Mutating a nanobody against an Amphi-Trp domain protein

The surface this nanobody covered lay across several strands and a neighbouring loop of an Amphi-Trp domain-containing protein from Halogranum. It offered a hydrophobic patch, an acidic stretch and a group of arginines.

Target sequence: MSKVTTLGELDVFDHVRVLLTDDTEIEGRATAIDYVPDERLRLELRPRHSGVRYELSAEHGGSRWSPVRVRRCDTEADAVEWESLGNVGGVSVRPDTSASV

Starting nanobody, numbered sequentially along the chain: QVQLVESGGGSVQAGGSLRLSCAASGNISRYARMGWFRQGPGKEREGVASIKIDDGRTYYTDSVKGRFTISQDNAKNTIYLQMNSLKPEDTAMYFCAGRLPREERTGSGGGGYYWGRGTQVTVSS

Co-folded model of the target and the binder:
């Protein structure tokens, strides 16, 4: 499950590109990472110039990880309404540069 | 062995304020990042705010931006969450978490996280 481990080991603000299984591409900085090996993965991706955010999540069902599911919501809406986009097919990471300013 | 202890939770009317504290038993500079998660009734745990310990860079989830402020006091080995303009939707168990630097996570057992036991925040309308 290299996708799950790759996502779970992100640092906050690492930049991530995600290719969904339908070849849709999303990107954003990783935030709110909640990863427990062999149990759960949940994180957000926040695009810099988009009015949306993405949630990526997976569960370990005792023998293997579920697919990493992707949901989207509008960051400017008063109510959170999640729209399912499908599953992660591929992940590429660019670590955040740690400039102190 | 590092432990995290939250305090400052309680009940408050909508529009009120609370300040949560999370005291670490050891030096908080060992963490790459510390922060707050919350879990409301029947909901998944979600991230609320975090702070990068070495440079003070912060993150806030959208629903709390402008209302909540995370801060750190390294001399007291403590982080804080100032919660203003509280809403009933903020009702949750609030957990402090600290995450080790990436290179120290191997063998930690929990993805490099240490978690507090949580403190309840209840906001009534």
């Amino acid at each position: 499950m290299s996708k799950v481990t790759t996502l779970g080991e992100l640092d906050v603000f690492d930049h991530v590109r995600v290719l969904l299984t339908d070849d849709t591409e999303i990107e954003g900085r990783a935030t709110a990472i909640d990863y427990v090996p062999d149990e759960r993965l949940r994180l957000e991706l926040r695009p810099r110039h988009s009015g949306v955010r993405y949630e990526l999540s997976a569960e370990h069902g005792g023998s293997r990880w579920s697919p990493v599911r992707v949901r989207r919501c509008d960051t400017e809406a008063d109510a959170v309404e999640w729209e399912s986009l499908g599953n992660v097919g591929g992940v590429s990471v660019r670590p955040d540069t740690s400039a102190s300013v | 062995q590092v432990q995290l202890v939250e305090s400052g939770g309680g009940s408050v009317q909508a529009g009120g304020s609370l300040r949560l504290s999370c005291a670490a038993s050891g030096n908080i500079s060992r963490y790459a990042r510390m922060g707050w998660f919350r879990q409301g009734p029947g909901k998944e745990r979600e991230g609320v705010a975090s702070i990068k310990i070495d440079d003070g860079r912060t993150y806030y989830t959208d629903s709390v931006k402008g209302r909540f402020t995370i801060s750190q006091d390294n001399a007291k080995n403590t982080i804080y969450l100032q919660m203003n303009s509280l809403k009933p939707e903020d009702t949750a168990m609030y957990f402090c978490a600290g995450r080790l630097p990436r290179e120290e996570r191997t063998g930690s057992g929990g993805g490099g996280y240490y978690w507090g036991r949580g403190t309840q925040v209840t906001v009534s309308s």

All structures and effects on binding here came from prediction, with no laboratory measurement.

At the outset, the binder's CDR1 and CDR2 loops rested on target V12 and F13, while CDR3 arginines R99, R102 and R105 held target G8 through D11. The framework met target I33, D34 and several arginines.

1. The first mutant carried R33H in CDR1, where the arginine had rested against target V12. Owing to this mutation, the modelled complex strengthened, and H33 was carried forward. The histidine touched target D11 and V12, while binder S50 and K52 gained contact with target V12 and F13, although two framework salt bridges disappeared. The compact ring probably let CDR2 settle closer.

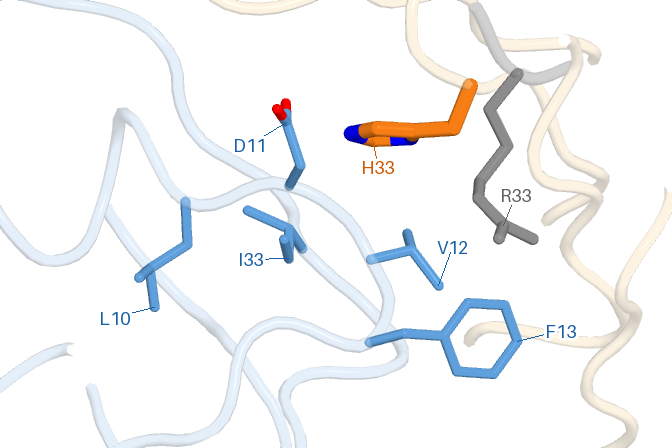
R33H is shown with the old side chain gray, the new one orange, and target residues, including D11, V12 and F13, blue. In every panel, a dashed line is a polar contact in that particular model; the description keeps to bonds found in a majority of the models.

2. Next, R30S changed a CDR1 residue with no lasting target contact, and H33R replaced the histidine on target D11 and V12. Predicted binding under this pair was severely impaired. No reliable docking emerged. Since only R30S separated this mutant from the start, R30 may have mattered indirectly.

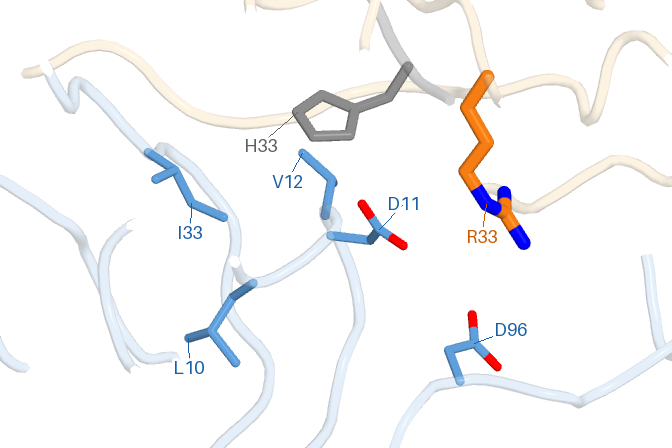
H33R is shown near target D11, V12 and I33.

3. R57I and R102Y replaced two arginines: R57 touched target F13 and paired with D96, while R102 held target E9. The binder bearing both was predicted to engage far less tightly than the best design so far. It could not be placed with confidence. Losing two positive charges beside acidic partners was a plausible cause, though neither mutation was isolated.

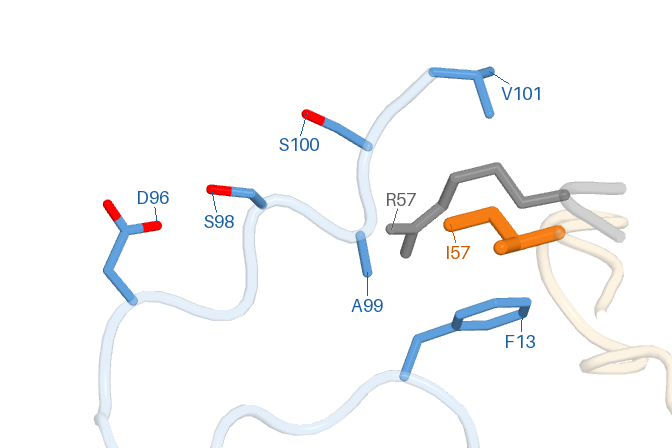
R57I is shown near target F13, D96 and S98.

4. In CDR2, S50G removed a side chain lying on target V12, and R57K exchanged the partner of target F13 and D96. The modelled complex stayed about as stable, and the pair was not kept. G50 lost its contact, but lysine retained both of arginine's, suggesting that another long, positive side chain could serve.

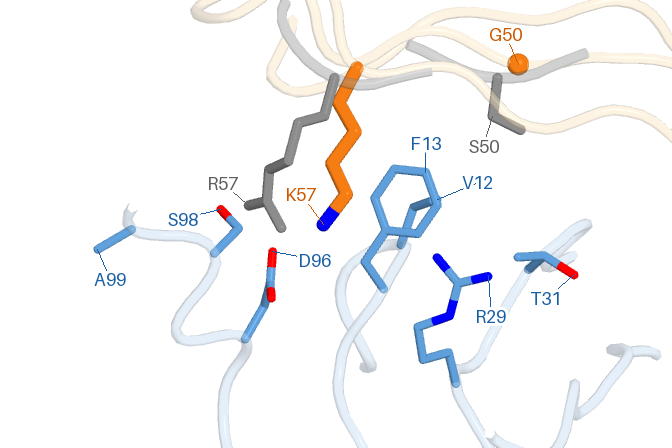
S50G and R57K are shown with target V12, F13 and D96.

5. H33N altered the residue on target D11 and V12, while K52E reversed a charge beside target F13. Computed binding under these mutations was greatly impaired. No dependable pose remained to explain why, although glutamate may have been repelled by nearby target acids, or the histidine ring missed.

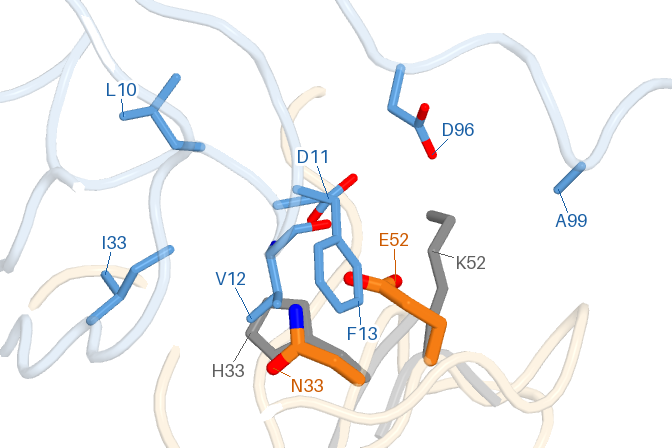
H33N and K52E are laid onto the earlier design's pose, near target D11, V12, F13 and D96.

6. G112M added a side chain at a CDR3 glycine with no stable target contact. This binder was expected to engage less tightly than the best design so far. Methionine reached target P37, but that contact perhaps failed to repay the loss of glycine's backbone freedom.

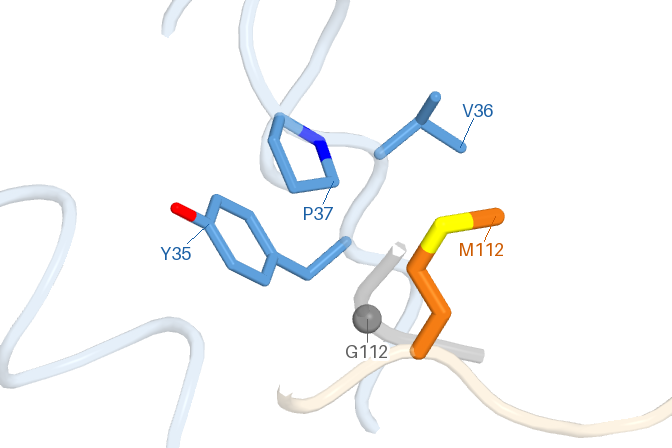
G112M is shown beside target Y35, V36 and P37.

7. Next door, G111W replaced a glycine that only grazed target P37. The predicted complex held about as before, and G111 stayed. Tryptophan lay against that proline, and binder T61 gained a hydrogen bond to target R53. There was apparently room for bulk, but little reward.

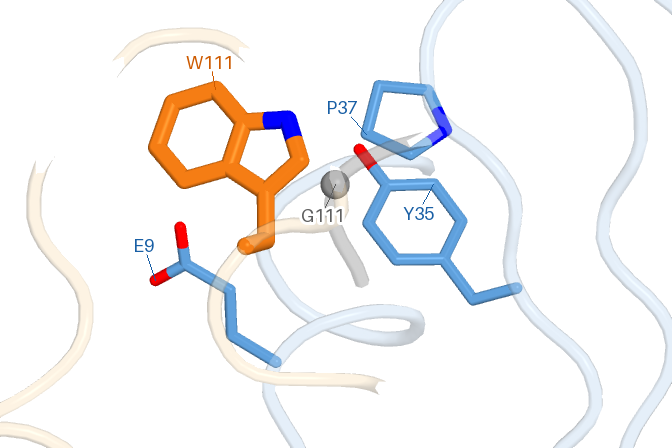
G111W is shown with target E9, Y35 and P37.

8. D55S removed a CDR2 negative charge close to target D96. Predicted binding under this mutation was impaired. Serine merely brushed target S98. Relieving repulsion should have helped, so the contacts did not explain the result.

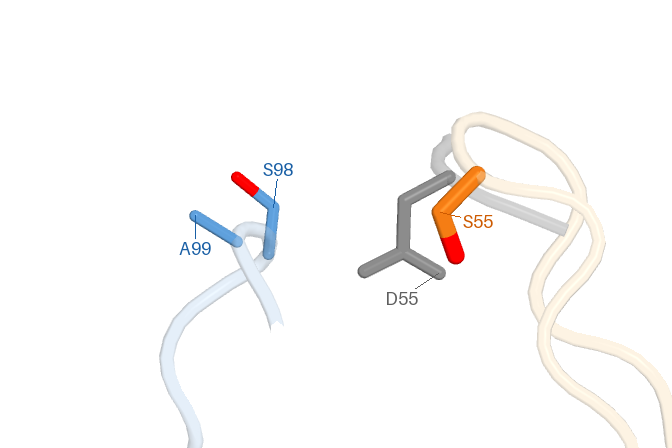
D55S is shown near target S98 and A99.

9. K52R changed a residue on target F13, and Y59S removed a ring that touched target F13, T31 and R46 and hydrogen-bonded to target E44 and R46. The modelled binder engaged about as tightly as the best design so far, and was set aside. Its pose shifted: R52 lost contact, while S59 touched target F13 and hydrogen-bonded to D96. New contacts, including a backbone bond from binder G47 to target T31, may have offset the losses.

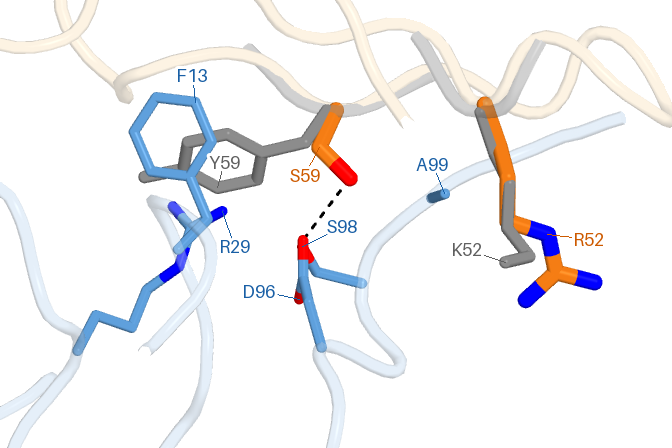
K52R and Y59S are shown near target F13, R29 and D96, with the old binder laid onto the new pose.

10. G112Y put an aromatic ring at a glycine that lacked a regular partner. Owing to this mutation, the computed complex weakened. Tyrosine met target P37, as methionine had, and polar contacts appeared elsewhere, which again hinted that glycine itself mattered.

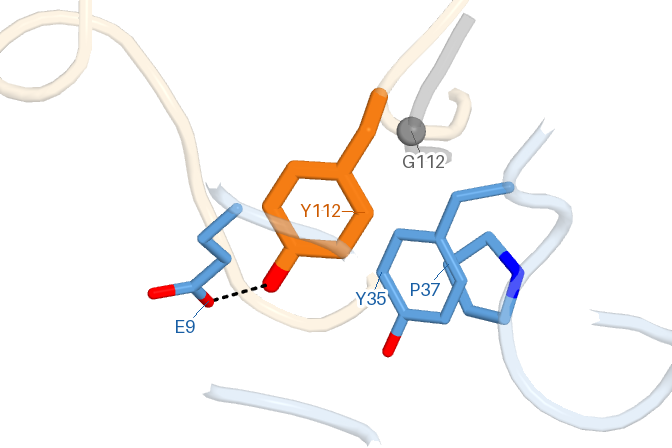
G112Y is shown with target E9, Y35 and P37.

11. G110W enlarged another CDR3 glycine that skimmed target P37. Modelled binding under it was impaired. Tryptophan made only glancing contact with target V36 and P37, though binder K52 gained a salt bridge to target D96. The loop probably lost flexibility while burying little.

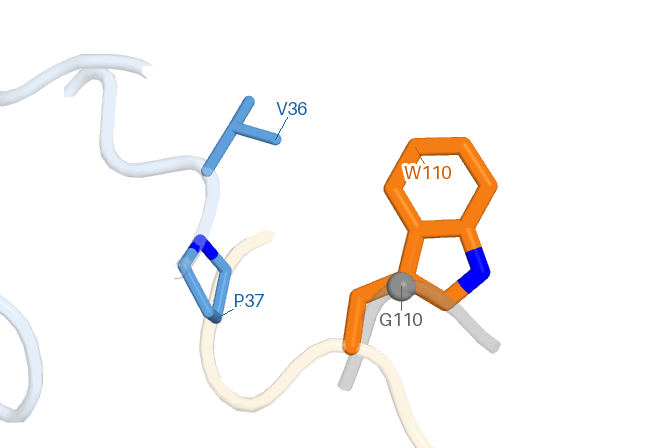
G110W is shown near target V36 and P37, with the old binder laid onto the new pose.

12. R57Y replaced the arginine that lay on target F13 and paired with D96. The binder bearing it was predicted to engage less tightly than the best design so far. Tyrosine still touched target F13 and hydrogen-bonded to R29, but the salt bridge was gone. Together with the lysine and isoleucine mutants, this argued for positive charge here.

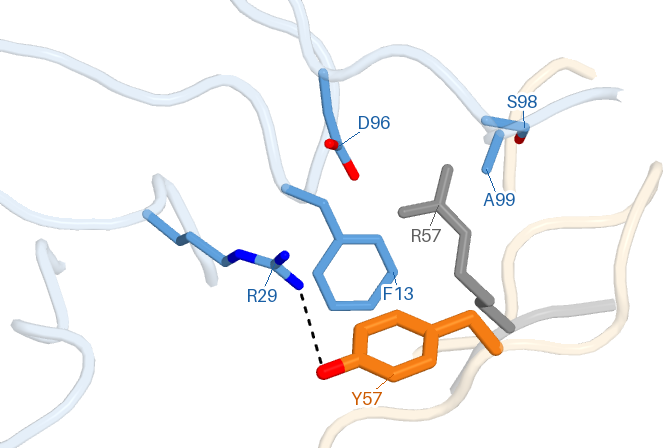
R57Y is shown with target F13, R29 and D96.

13. G112E introduced an acid where glycine had made no persistent contact. With this mutation, the predicted complex weakened. Glutamate found no steady partner either. Three chemically different replacements had now fared alike, suggesting a backbone shape that suited glycine.

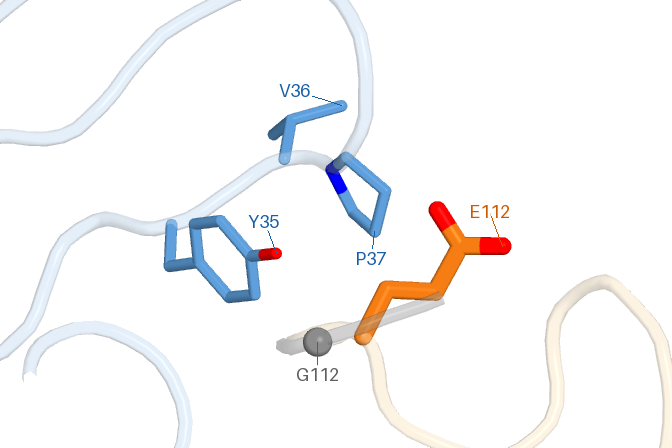
G112E is shown near target Y35, V36 and P37.

14. D55L removed the acid near target D96, and G111W again replaced the glycine at the edge of target P37. Computed binding under the pair was impaired. The pose moved, with W111 against target E9, Y35 and P37, L55 unengaged, and binder H33 and S50 off target V12. Because G111W alone had been neutral and D55S harmful, losing the aspartate was the likelier cause.

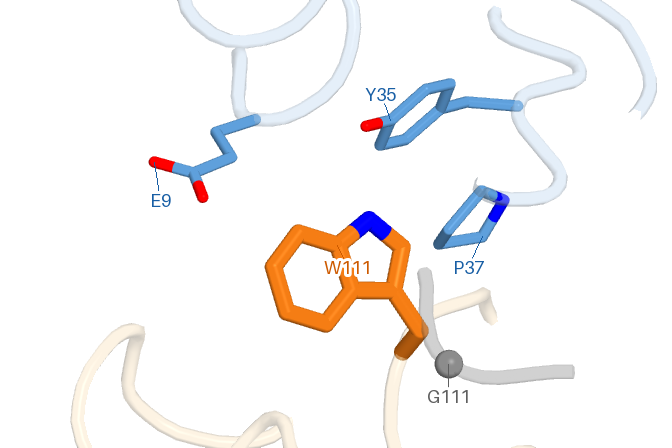
G111W is shown beside target E9, Y35 and P37.

15. S50N changed the serine on target V12, and Y59W the tyrosine contacting target F13, T31, E44 and R46. This binder was predicted to engage more tightly than the best design so far, and both mutations joined H33. N50 stayed on target V12 and added a hydrogen bond to the T31 backbone. W59 gave up tyrosine's hydrogen bonds but covered target F13, T31 and A32. The longer amide, the broader ring or both could have been responsible.

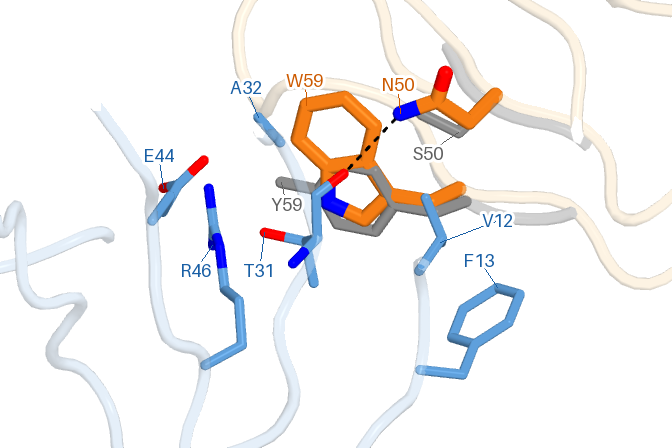
S50N and Y59W are shown with target V12, F13, T31 and A32.

16. In CDR3, Y113V shortened a residue that leaned on target I33 and hydrogen-bonded to its backbone. Owing to this mutation, the modelled complex strengthened, and V113 was kept. Valine only grazed target Y35 and P37, while binder H33 regained target D11 and two polar contacts elsewhere lapsed. These contacts offered no clear explanation; perhaps less bulk let the binder sit more comfortably.

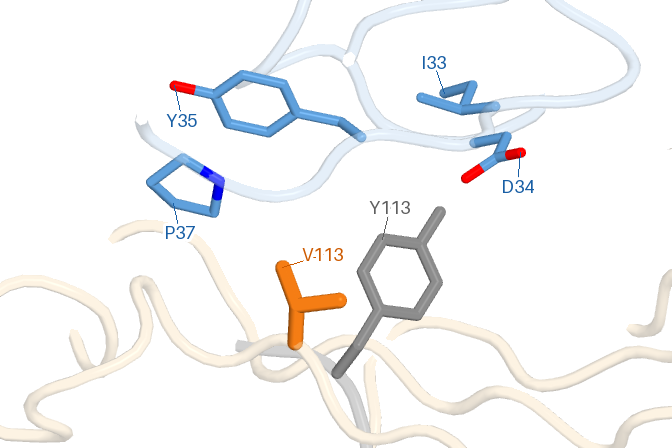
Y113V is shown near target I33, Y35 and P37.

17. T58I made a CDR2 residue on the fringe of target F13 more hydrophobic. Predicted binding under it was preserved, and T58 stayed. Isoleucine's contact was equally faint, so this position probably contributed little.

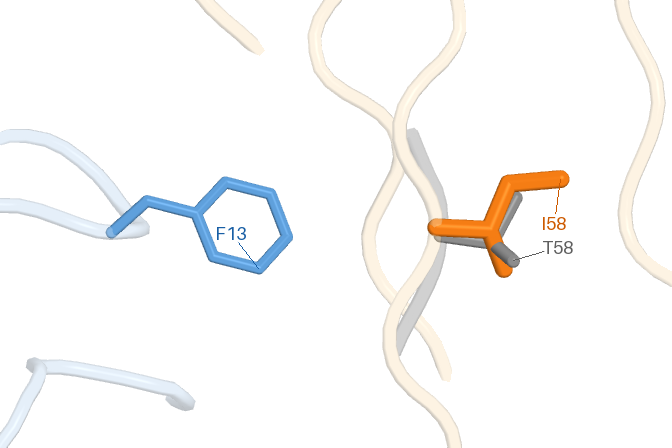
T58I is shown beside target F13.

The best design overall was mutant 16, carrying R33H, S50N, Y59W and Y113V. It was predicted to bind far better than the start, with a confidently modelled interface.

Final sequence: QVQLVESGGGSVQAGGSLRLSCAASGNISRYAHMGWFRQGPGKEREGVANIKIDDGRTWYTDSVKGRFTISQDNAKNTIYLQMNSLKPEDTAMYFCAGRLPREERTGSGGGGVYWGRGTQVTVSS

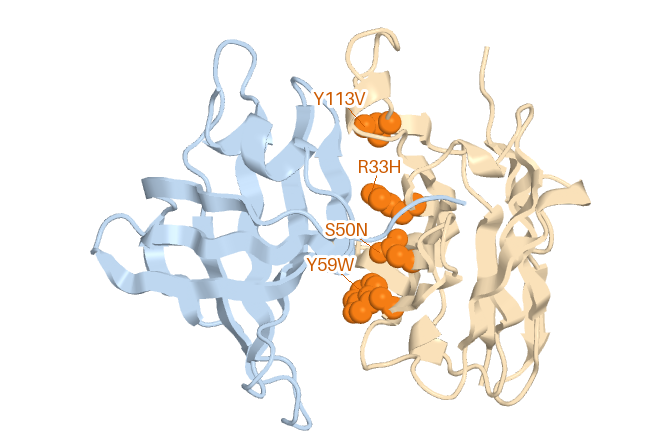
The whole final complex is shown with the target pale blue, the binder pale orange and the side chains that differ from the start as orange spheres.

What, then, did this target want? The predictions favored close coverage of target V12 and F13: a compact histidine at binder position 33, supported by K52 and, as a pair, an amide at 50 and a broad aromatic ring at 59. Around that centre they favored complementary charges. A positive side chain at binder 57 met target D96, and binder arginines 99, 102 and 105 held target E9, D11 and D14 between them. Binder E44 paired with target R42 and R71, and binder D62 with target R46. Framework aromatics F37 and W115 covered target I33 and D34.

Elsewhere in the binder, the predictions preferred valine to tyrosine at 113. They disfavored removing the charge at 57, replacing D55 or G112, and adding bulk at 110. The largest predicted losses came with paired mutations that removed or reversed a positive charge in the CDRs, and reaching for target P37 with large side chains brought no predicted gain.